# Fitting a minibinder to the ferric uptake regulation protein

The binder covers a mixed surface on the ferric uptake regulation protein of Gammaproteobacteria. Target helices present tyrosine and proline rings bordered by charged side chains, while neighboring loops offer leucines and exposed backbone groups. The binder is a 71-residue protein with three helices.

Target sequence: MNTSEKISDSAHNHADCINAALRQAESLCQSKGVRLTKLRRQVFELIWQSHNPLGAYALMDLLEQNSERKRVAPPTVYRALDFLLEQGLIHKVHSLNAFVGCSHPKREHSDALFICLNCGFTEEVPSNSIQQAINLSASQNRFTVKEKVLEICGLCSKCKGASL

Starting binder sequence: MNPFKRTSLGRYIARMSPEEKEEAFRESMGYYLAEIADALRKIARYGPMRHTMDELRKILRHMRRYIAMFE

Co-folded model of the target and the binder:
Amino acid sequence: MNTSEKISDSAHNHADCINAALRQAESLCQSKGVRLTKLRRQVFELIWQSHNPLGAYALMDLLEQNSERKRVAPPTVYRALDFLLEQGLIHKVHSLNAFVGCSHPKREHSDALFICLNCGFTEEVPSNSIQQAINLSASQNRFTVKEKVLEICGLCSKCKGASL
Amino acid sequence: MNPFKRTSLGRYIARMSPEEKEEAFRESMGYYLAEIADALRKIARYGPMRHTMDELRKILRHMRRYIAMFE
Repeated sequence: MNTSEKISDSAHNHADCINAALRQAESLCQSKGVRLTKLRRQVFELIWQSHNPLGAYALMDLLEQNSERKRVAPPTVYRALDFLLEQGLIHKVHSLNAFVGCSHPKREHSDALFICLNCGFTEEVPSNSIQQAINLSASQNRFTVKEKVLEICGLCSKCKGASL
Repeated sequence: MNPFKRTSLGRYIARMSPEEKEEAFRESMGYYLAEIADALRKIARYGPMRHTMDELRKILRHMRRYIAMFE
């Protein structure tokens, strides 16, 4: 088990952050006996490089820009996304139908996000009290929590008062 | 005139058998339908927010190009 301090120290090297994420993904896939194909790698890299959640059709646009010999149809992109989701290498932001990489693997299990419906800005909610309330409710109901999805939709400060 | 048939995907589709073309087309239309329906539900619920409208425009552009590859 790696300590969080050593990983944080490596993250100060900007040139290595993306390569470190890719090396972790390659190692994980190899240990599980699954293949990180060229397309799966490209999709992972594009999502990781993006600061905002990236949707499937934006991915298709970006793949086209790279002048790969093959333009992909939706099933091909979605199969790559489904693979990456299954491996835990990306997460889905359901309100935006878009995807993010794990940019903060050391964060305590906060699944709560503020989401701007107008521009797509997303931010993690400071969630300790929310997590405690969920855990207490689950315990009181004898419910085993496997997954939490909490997306709080609205408008960010830049989009407050936006009209069409 | 259809420049989309000269793309890499367009040329790949041109090599398919009629059965393969039908299967690929039906599968892709399923994804477009699901994504369009999702965007329309969000518009109905929250209004035509910029992000949703931008995504819908992207979906429709990709779908139009894809259909053109089979014409």

Every structure and binding outcome here comes from computation, and none from measurement. Each trial makes replacements in the parent, the best binder design so far.

## 1. Tyr32Phe and Arg50Lys

Binder Tyr32, in helix 2, rests against target Tyr57 and Pro74. Binder Arg50, in helix 3, touches target Asn118 and hydrogen-bonds to it through its own backbone. Which way does predicted binding move with Tyr32Phe and Arg50Lys?

Sharply downward, so the parent stays. Both new residues keep those contacts. Elsewhere, packing against target Cys119 and Ala73 is lost and a hydrogen bond to target His94 appears. These small shifts do not explain so large a drop.

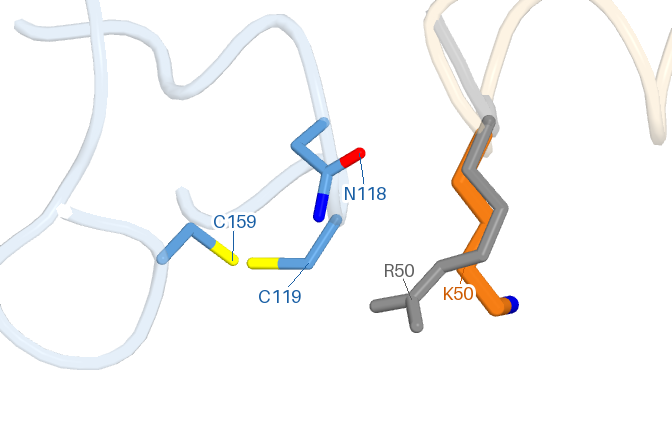
Arg50Lys, with the old side chain gray, the new one orange, and target Asn118, Cys119 and Cys159 blue. Each close-up shows one of several predicted models, with close polar atoms joined by dashes; the description keeps to bonds found in a majority of the models.

## 2. Glu35Lys and Arg61Met

Binder Glu35, in helix 2, lies against target Tyr57 and hydrogen-bonds to Tyr78 and Asn97. Binder Arg61, in helix 3, forms a salt bridge with target Asp61. Is Glu35Lys with Arg61Met a predicted gain, a loss, or neutral?

A large loss, and neither is kept. The variant cannot be placed reliably on the target. Lysine cannot accept hydrogen bonds as glutamate does, and methionine cannot form a salt bridge, so either could be responsible.

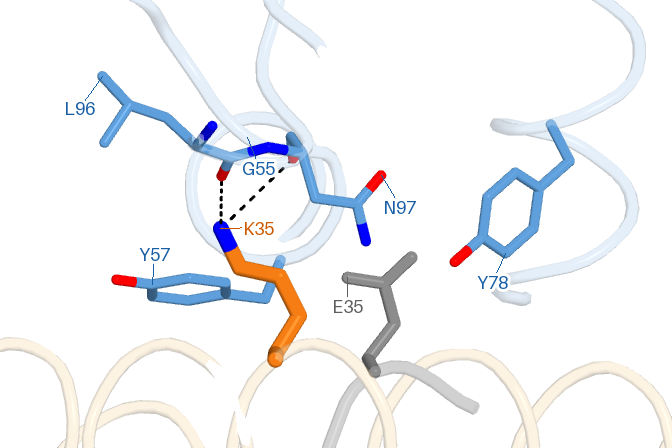
Glu35Lys beside target Tyr57, Tyr78 and Asn97.

## 3. Met49Gln and His51Leu

Met49, in a binder loop, contacts target Leu117 and Asn118. Binder His51, in helix 3, meets target Leu96, Cys119 and Gly120 and shares a backbone hydrogen bond with Asn118. With Met49Gln and His51Leu, is the variant expected to bind more or less avidly than the parent?

Far less avidly, and the parent stands. No dependable binding arrangement emerges. Losing methionine's nonpolar packing, histidine's flat ring, or both may loosen this end of the interface.

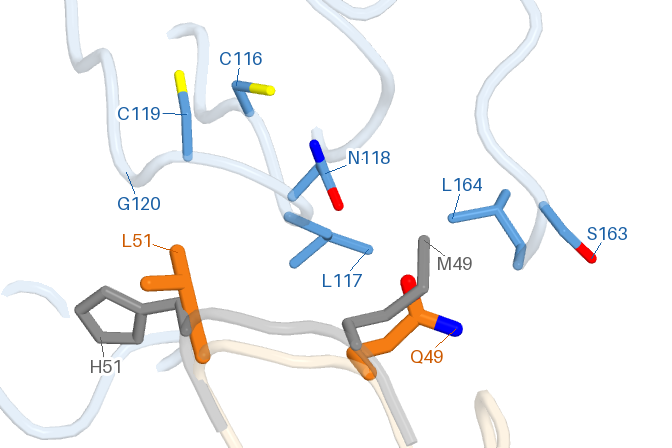
Met49Gln and His51Leu near target Leu117, Asn118, Cys119 and Gly120.

## 4. Thr7Ser and Met49Thr

In the binder's loops, Thr7 touches target Arg71, and Met49 lies against target Leu117 and Asn118. Where do Thr7Ser and Met49Thr take modelled binding?

Steeply downward, so both are dropped. The binder's position becomes uncertain. A second loss involving Met49 suggests that its long nonpolar chain matters, although neither trial changes it alone.

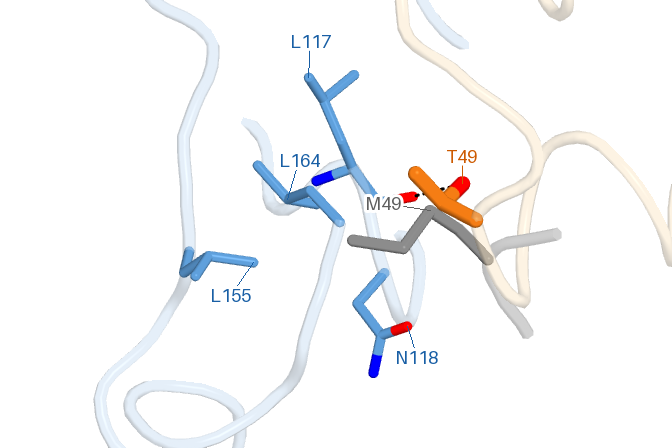
Met49Thr with target Leu117, Asn118, Leu155 and Leu164.

## 5. His51Ser and His62Tyr

Binder His51 covers target Leu96, Cys119 and Gly120. Farther along helix 3, His62 contacts target Tyr57 and Met60 and hydrogen-bonds to Asp61. Do His51Ser and His62Tyr count as gain, loss or neutral for computed binding?

A heavy loss, leaving the parent in place. The new contacts cannot be assigned with confidence. Serine may offer too little packing surface, while tyrosine may crowd a site that fits the smaller histidine.

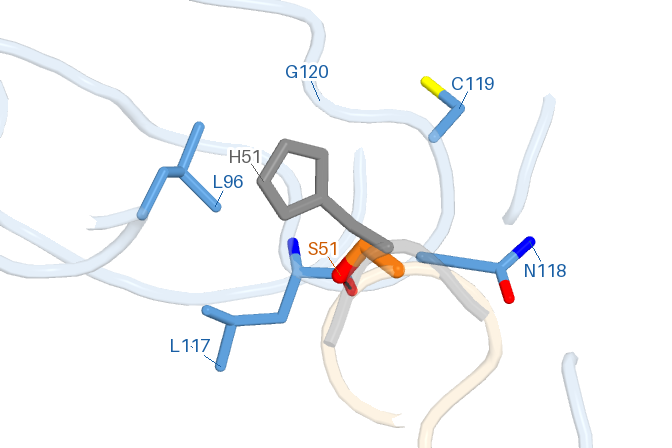
His51Ser near target Leu96, Asn118, Cys119 and Gly120.

## 6. Ser28Leu and Tyr31Trp

In binder helix 2, Ser28 grazes target Ala73, Pro74 and Pro75, while Tyr31 nestles against both prolines and target Tyr78. Are Ser28Leu and Tyr31Trp predicted to make binding tighter or weaker?

Much weaker, and neither carries forward. The modelled complex is too uncertain to interpret. Both replacements add bulk near the rigid prolines, which could keep the helix from seating.

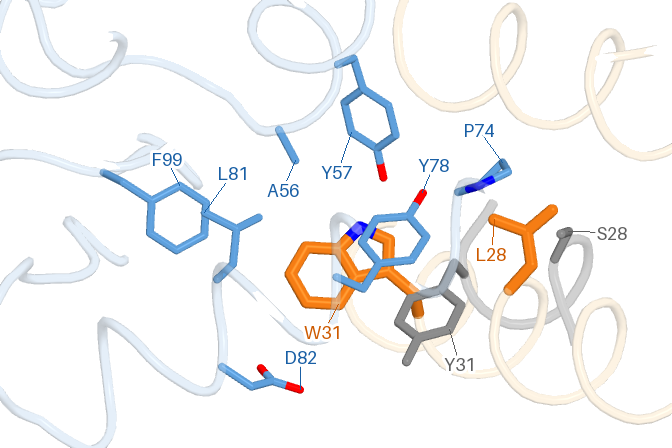
Ser28Leu and Tyr31Trp with target Tyr57, Pro74 and Tyr78.

## 7. Thr52Ile and Lys58Arg

In binder helix 3, Thr52 only brushes target Leu117, and Lys58 lies along target Tyr57 and Ala58. In which direction do Thr52Ile and Lys58Arg shift predicted binding?

Upward, and this variant becomes the parent. Binder Arg58 preserves the packing and adds a salt bridge to target Asp61, while binder His51 gains packing against target Asn118. The new isoleucine hardly reaches the target. Arginine's broad charged tip is a plausible cause, though its effect is not isolated.

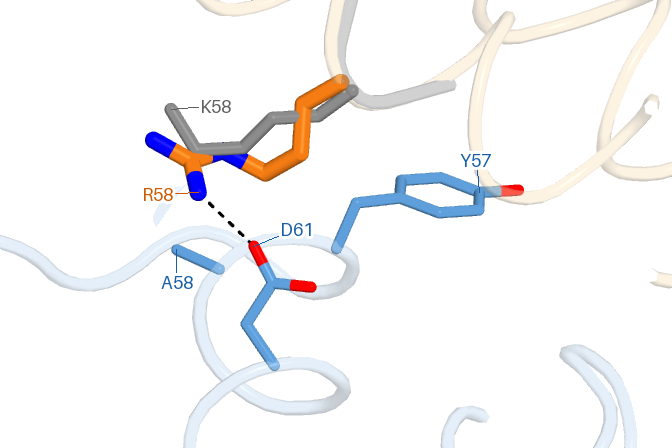
Lys58Arg beside target Tyr57, Ala58 and Asp61.

## 8. Tyr31Glu and Lys42Asn

Binder Tyr31 sits against target Pro74, Pro75 and Tyr78. Lys42, also in binder helix 2, touches target Ser95 and hydrogen-bonds to its backbone. Would you label Tyr31Glu with Lys42Asn a modelled gain, a loss, or neutral?

A large loss, so the parent is unchanged. No trustworthy placement is found. Glutamate probably suits this ring-lined patch poorly, and asparagine may be too short to reach the target loop.

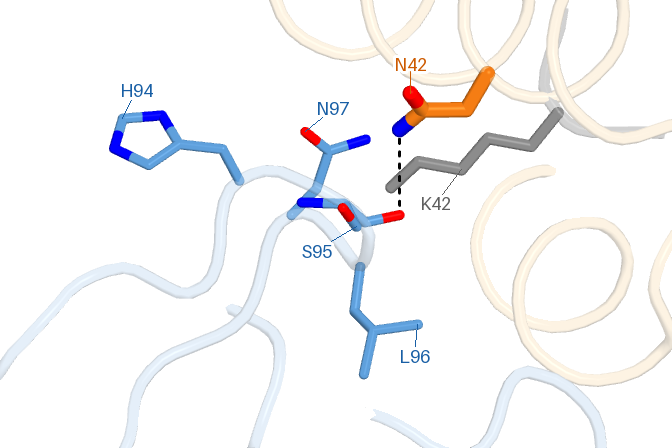
Lys42Asn near target His94, Ser95, Leu96 and Asn97.

## 9. Thr7Trp and Glu27Phe

Binder Thr7 contacts target Arg71, and Glu27, in binder helix 2, rests on target Pro75. Should we expect more or less avid binding with Thr7Trp and Glu27Phe?

Less avid, by prediction, and both are set aside. Binder Trp7 contacts target Arg69 instead of Arg71, while binder Phe27 still meets target Pro75. The shifted loop contact may be costly, as may removing a negative charge near target Arg79, the glutamate's salt-bridge partner in the starting design.

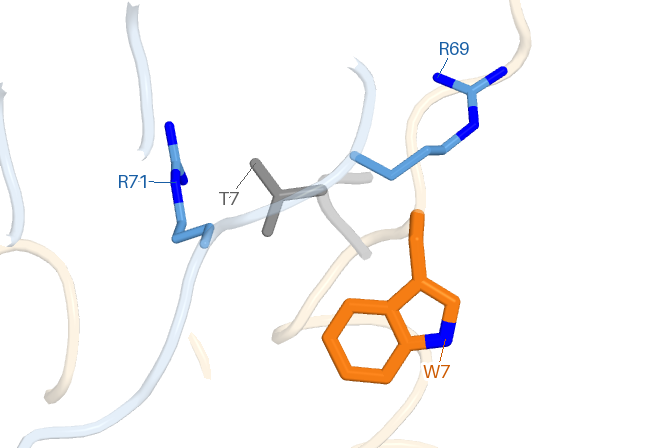
Thr7Trp with target Arg69 and Arg71, the old binder overlaid on the new pose.

## 10. Lys42Arg and Arg65Glu

Binder Lys42 hydrogen-bonds to the backbone of target Ser95. Binder Arg65, in helix 3, pairs with target Glu64 and also lies near the positive target Arg71. Which way does computed binding go with Lys42Arg and Arg65Glu?

Upward, and both replacements join the parent. Binder Glu65 packs against target Arg71 and forms a salt bridge with it. Binder Arg42 loses the hydrogen bond and only skims its loop, while binder Glu55 gains one to target Asn97. Turning repulsion into attraction at position 65 probably helps, but the two effects cannot be separated.

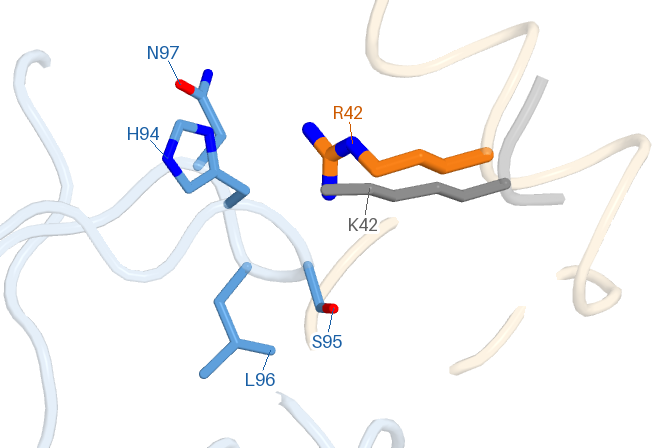
Lys42Arg alongside target His94, Ser95, Leu96 and Asn97.

## 11. Arg58Pro and Tyr66Glu

In binder helix 3, Arg58 contacts target Tyr57 and Ala58 and pairs with target Asp61, while Tyr66 now only grazes target Ala73. Are Arg58Pro and Tyr66Glu together a predicted gain, a loss, or neutral?

A severe loss, and the parent holds. How the variant would sit is unclear. Proline removes the charge and probably distorts the helix, while glutamate may be a poor neighbor for the nonpolar alanine.

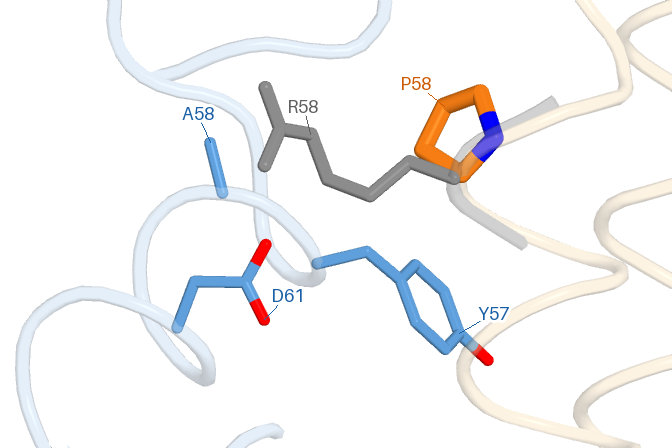
Arg58Pro with target Tyr57, Ala58 and Asp61, the variant overlaid on the parent's pose.

## 12. Glu35Asp and Ile52Thr

Binder Glu35 presses against target Tyr57 and Tyr78 and hydrogen-bonds to Tyr78 and Asn97. Binder Ile52 scarcely reaches target Leu117. With Glu35Asp and Ile52Thr, is the variant modelled to bind more or less avidly?

More avidly, making it the new parent. Binder Asp35 hydrogen-bonds to all three of target Tyr57, Tyr78 and Asn97. Binder Tyr66 regains packing against target Ala73, and binder Glu55 loses its bond to target Asn97. The restored Thr52 makes no steady contact, which suggests, without proving, that the shorter acid fits this cluster better.

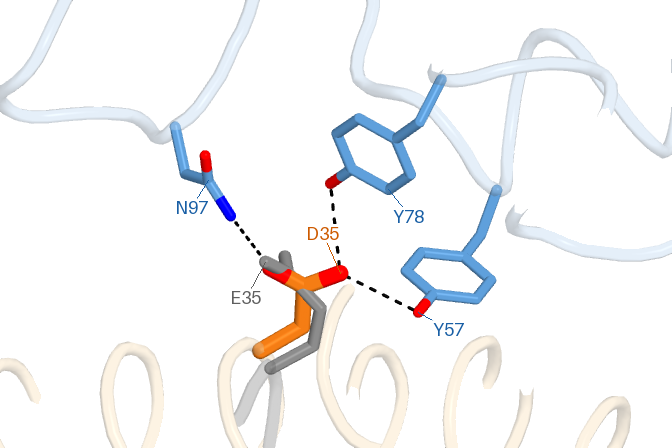
Glu35Asp among target Tyr57, Tyr78 and Asn97.

## 13. Ser28Asn and His51Tyr

Binder Ser28 skims target Ala73, Pro74 and Pro75, and binder His51 lies over target Leu96, Cys119 and Gly120. Where does predicted binding move with Ser28Asn and His51Tyr?

Nowhere much, so the parent remains. Binder Asn28 settles against target Pro75. Binder Tyr51 keeps histidine's contacts and adds a hydrogen bond to the backbone of target Pro53, while binder Tyr66 loses its packing against target Ala73. Extra contacts need not improve a design.

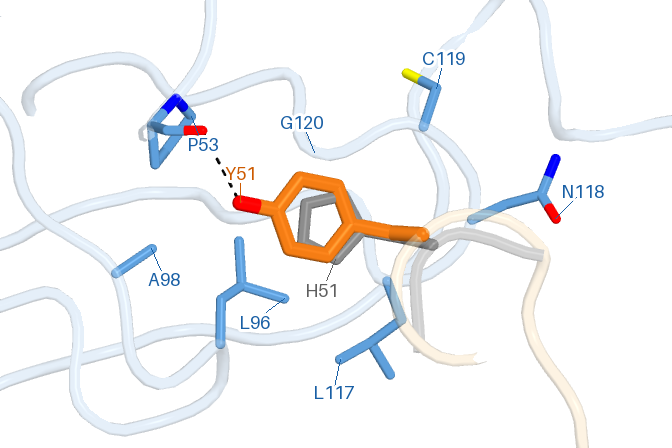
His51Tyr with target Pro53, Leu96, Cys119 and Gly120.

## 14. Ser8Glu and His51Phe

Binder Ser8, in helix 1, hydrogen-bonds to the backbone of target Arg71. Binder His51 contacts target Leu96, Cys119 and Gly120 and bonds backbone to backbone with Asn118. Is Ser8Glu with His51Phe a computed gain, a loss, or neutral?

About neutral, and neither is adopted. Binder Glu8 trades the hydrogen bond for contact with target Lys70. Binder Phe51 retains histidine's contacts and also reaches target Ala98, suggesting that ring shape matters more here than histidine's nitrogens.

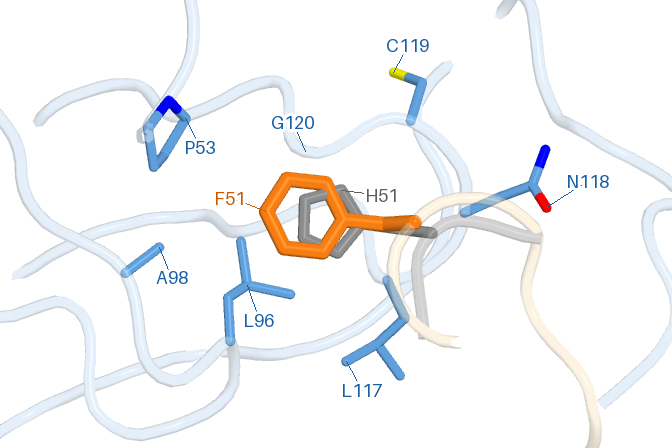
His51Phe with target Leu96, Ala98, Cys119 and Gly120.

## 15. Leu9Trp and His51Trp

Binder Leu9, in helix 1, fits against target Arg71, Val72 and Ala73, while binder His51 spans target Leu96 and Asn118 through Gly120. Are Leu9Trp and His51Trp expected to tighten or weaken binding?

They weaken it in the prediction, and the parent is retained. Binder Trp9 and Ser8 lose their contacts with target Arg71. Binder Trp51 keeps target Leu96 but leaves Cys119 and Gly120 for Leu117 and Asn118, hydrogen-bonding to the backbone of Leu117 instead of Asn118. The double ring may be too bulky at either site.

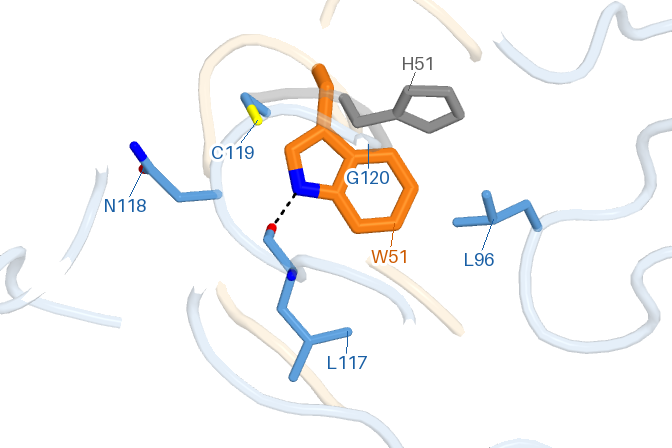
His51Trp beside target Leu96, Leu117, Asn118 and Cys119.

## 16. Arg61His and Tyr66Met

Binder Arg61 forms a salt bridge with target Asp61, and binder Tyr66 rests on target Ala73. Which direction does modelled binding take with Arg61His and Tyr66Met?

Downward, so neither is kept. Both new side chains only brush their partners. The binder also loses other contacts with target Arg71 and Ala73, though it gains some with Pro74 and Asn97. Shorter, mostly neutral histidine probably cannot replace the salt bridge, and methionine may cover the loop less well.

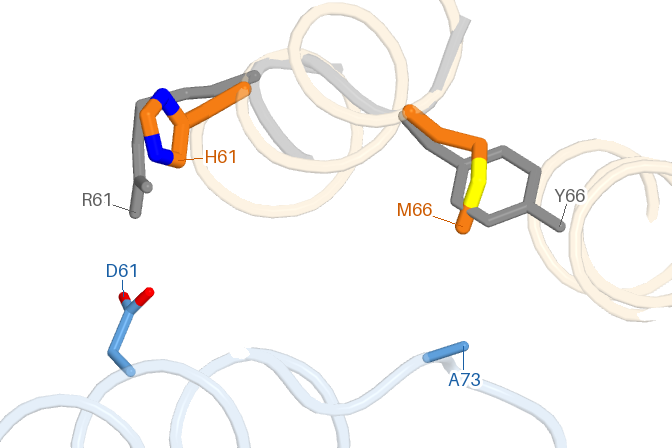
Arg61His and Tyr66Met near target Asp61 and Ala73.

## What this target wants from a binder

The best design comes from trial 12. It carries Glu35Asp, Lys42Arg, Lys58Arg and Arg65Glu, and is predicted to bind far better than the start.

Final binder sequence: MNPFKRTSLGRYIARMSPEEKEEAFRESMGYYLADIADALRRIARYGPMRHTMDELRRILRHMREYIAMFE

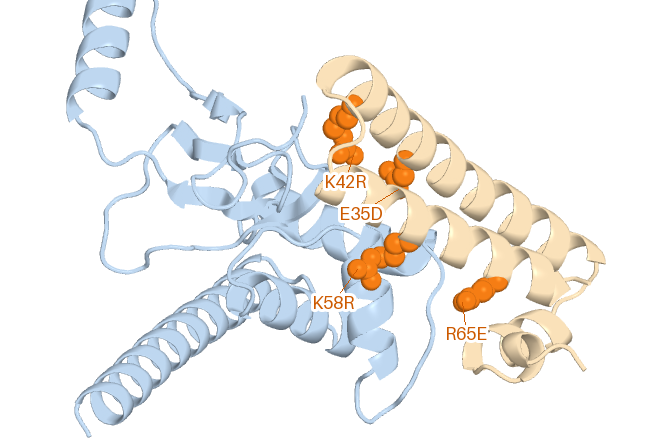
The final complex, with the target pale blue, the binder pale orange, and side chains that differ from the start as orange spheres.

Because replacements come in pairs, preferences at single positions are inferences. On binder helix 2, the predictions favor tyrosines at 31 and 32 against the target's prolines and tyrosines, and a short acid at 35 to bond with target Tyr57, Tyr78 and Asn97.

On helix 3, they favor complementary charges: arginines at 58 and 61 and a hydrogen-bonding histidine at 62 around target Asp61, and glutamate at 65 facing target Arg71. Against the target's loops, they favor leucine at binder position 9, methionine at 49, and a single aromatic ring at 51, whether histidine, tyrosine or phenylalanine. Binder position 52 appears to contribute little.

The predictions argue against a positive charge at binder position 35, an acid at 31, polar substitutes at 49, loss of the charge at 61, and proline within helix 3. Bulk is no shortcut either: every variant with a new tryptophan, at 7, 9, 31 or 51, is predicted to bind less well than its parent.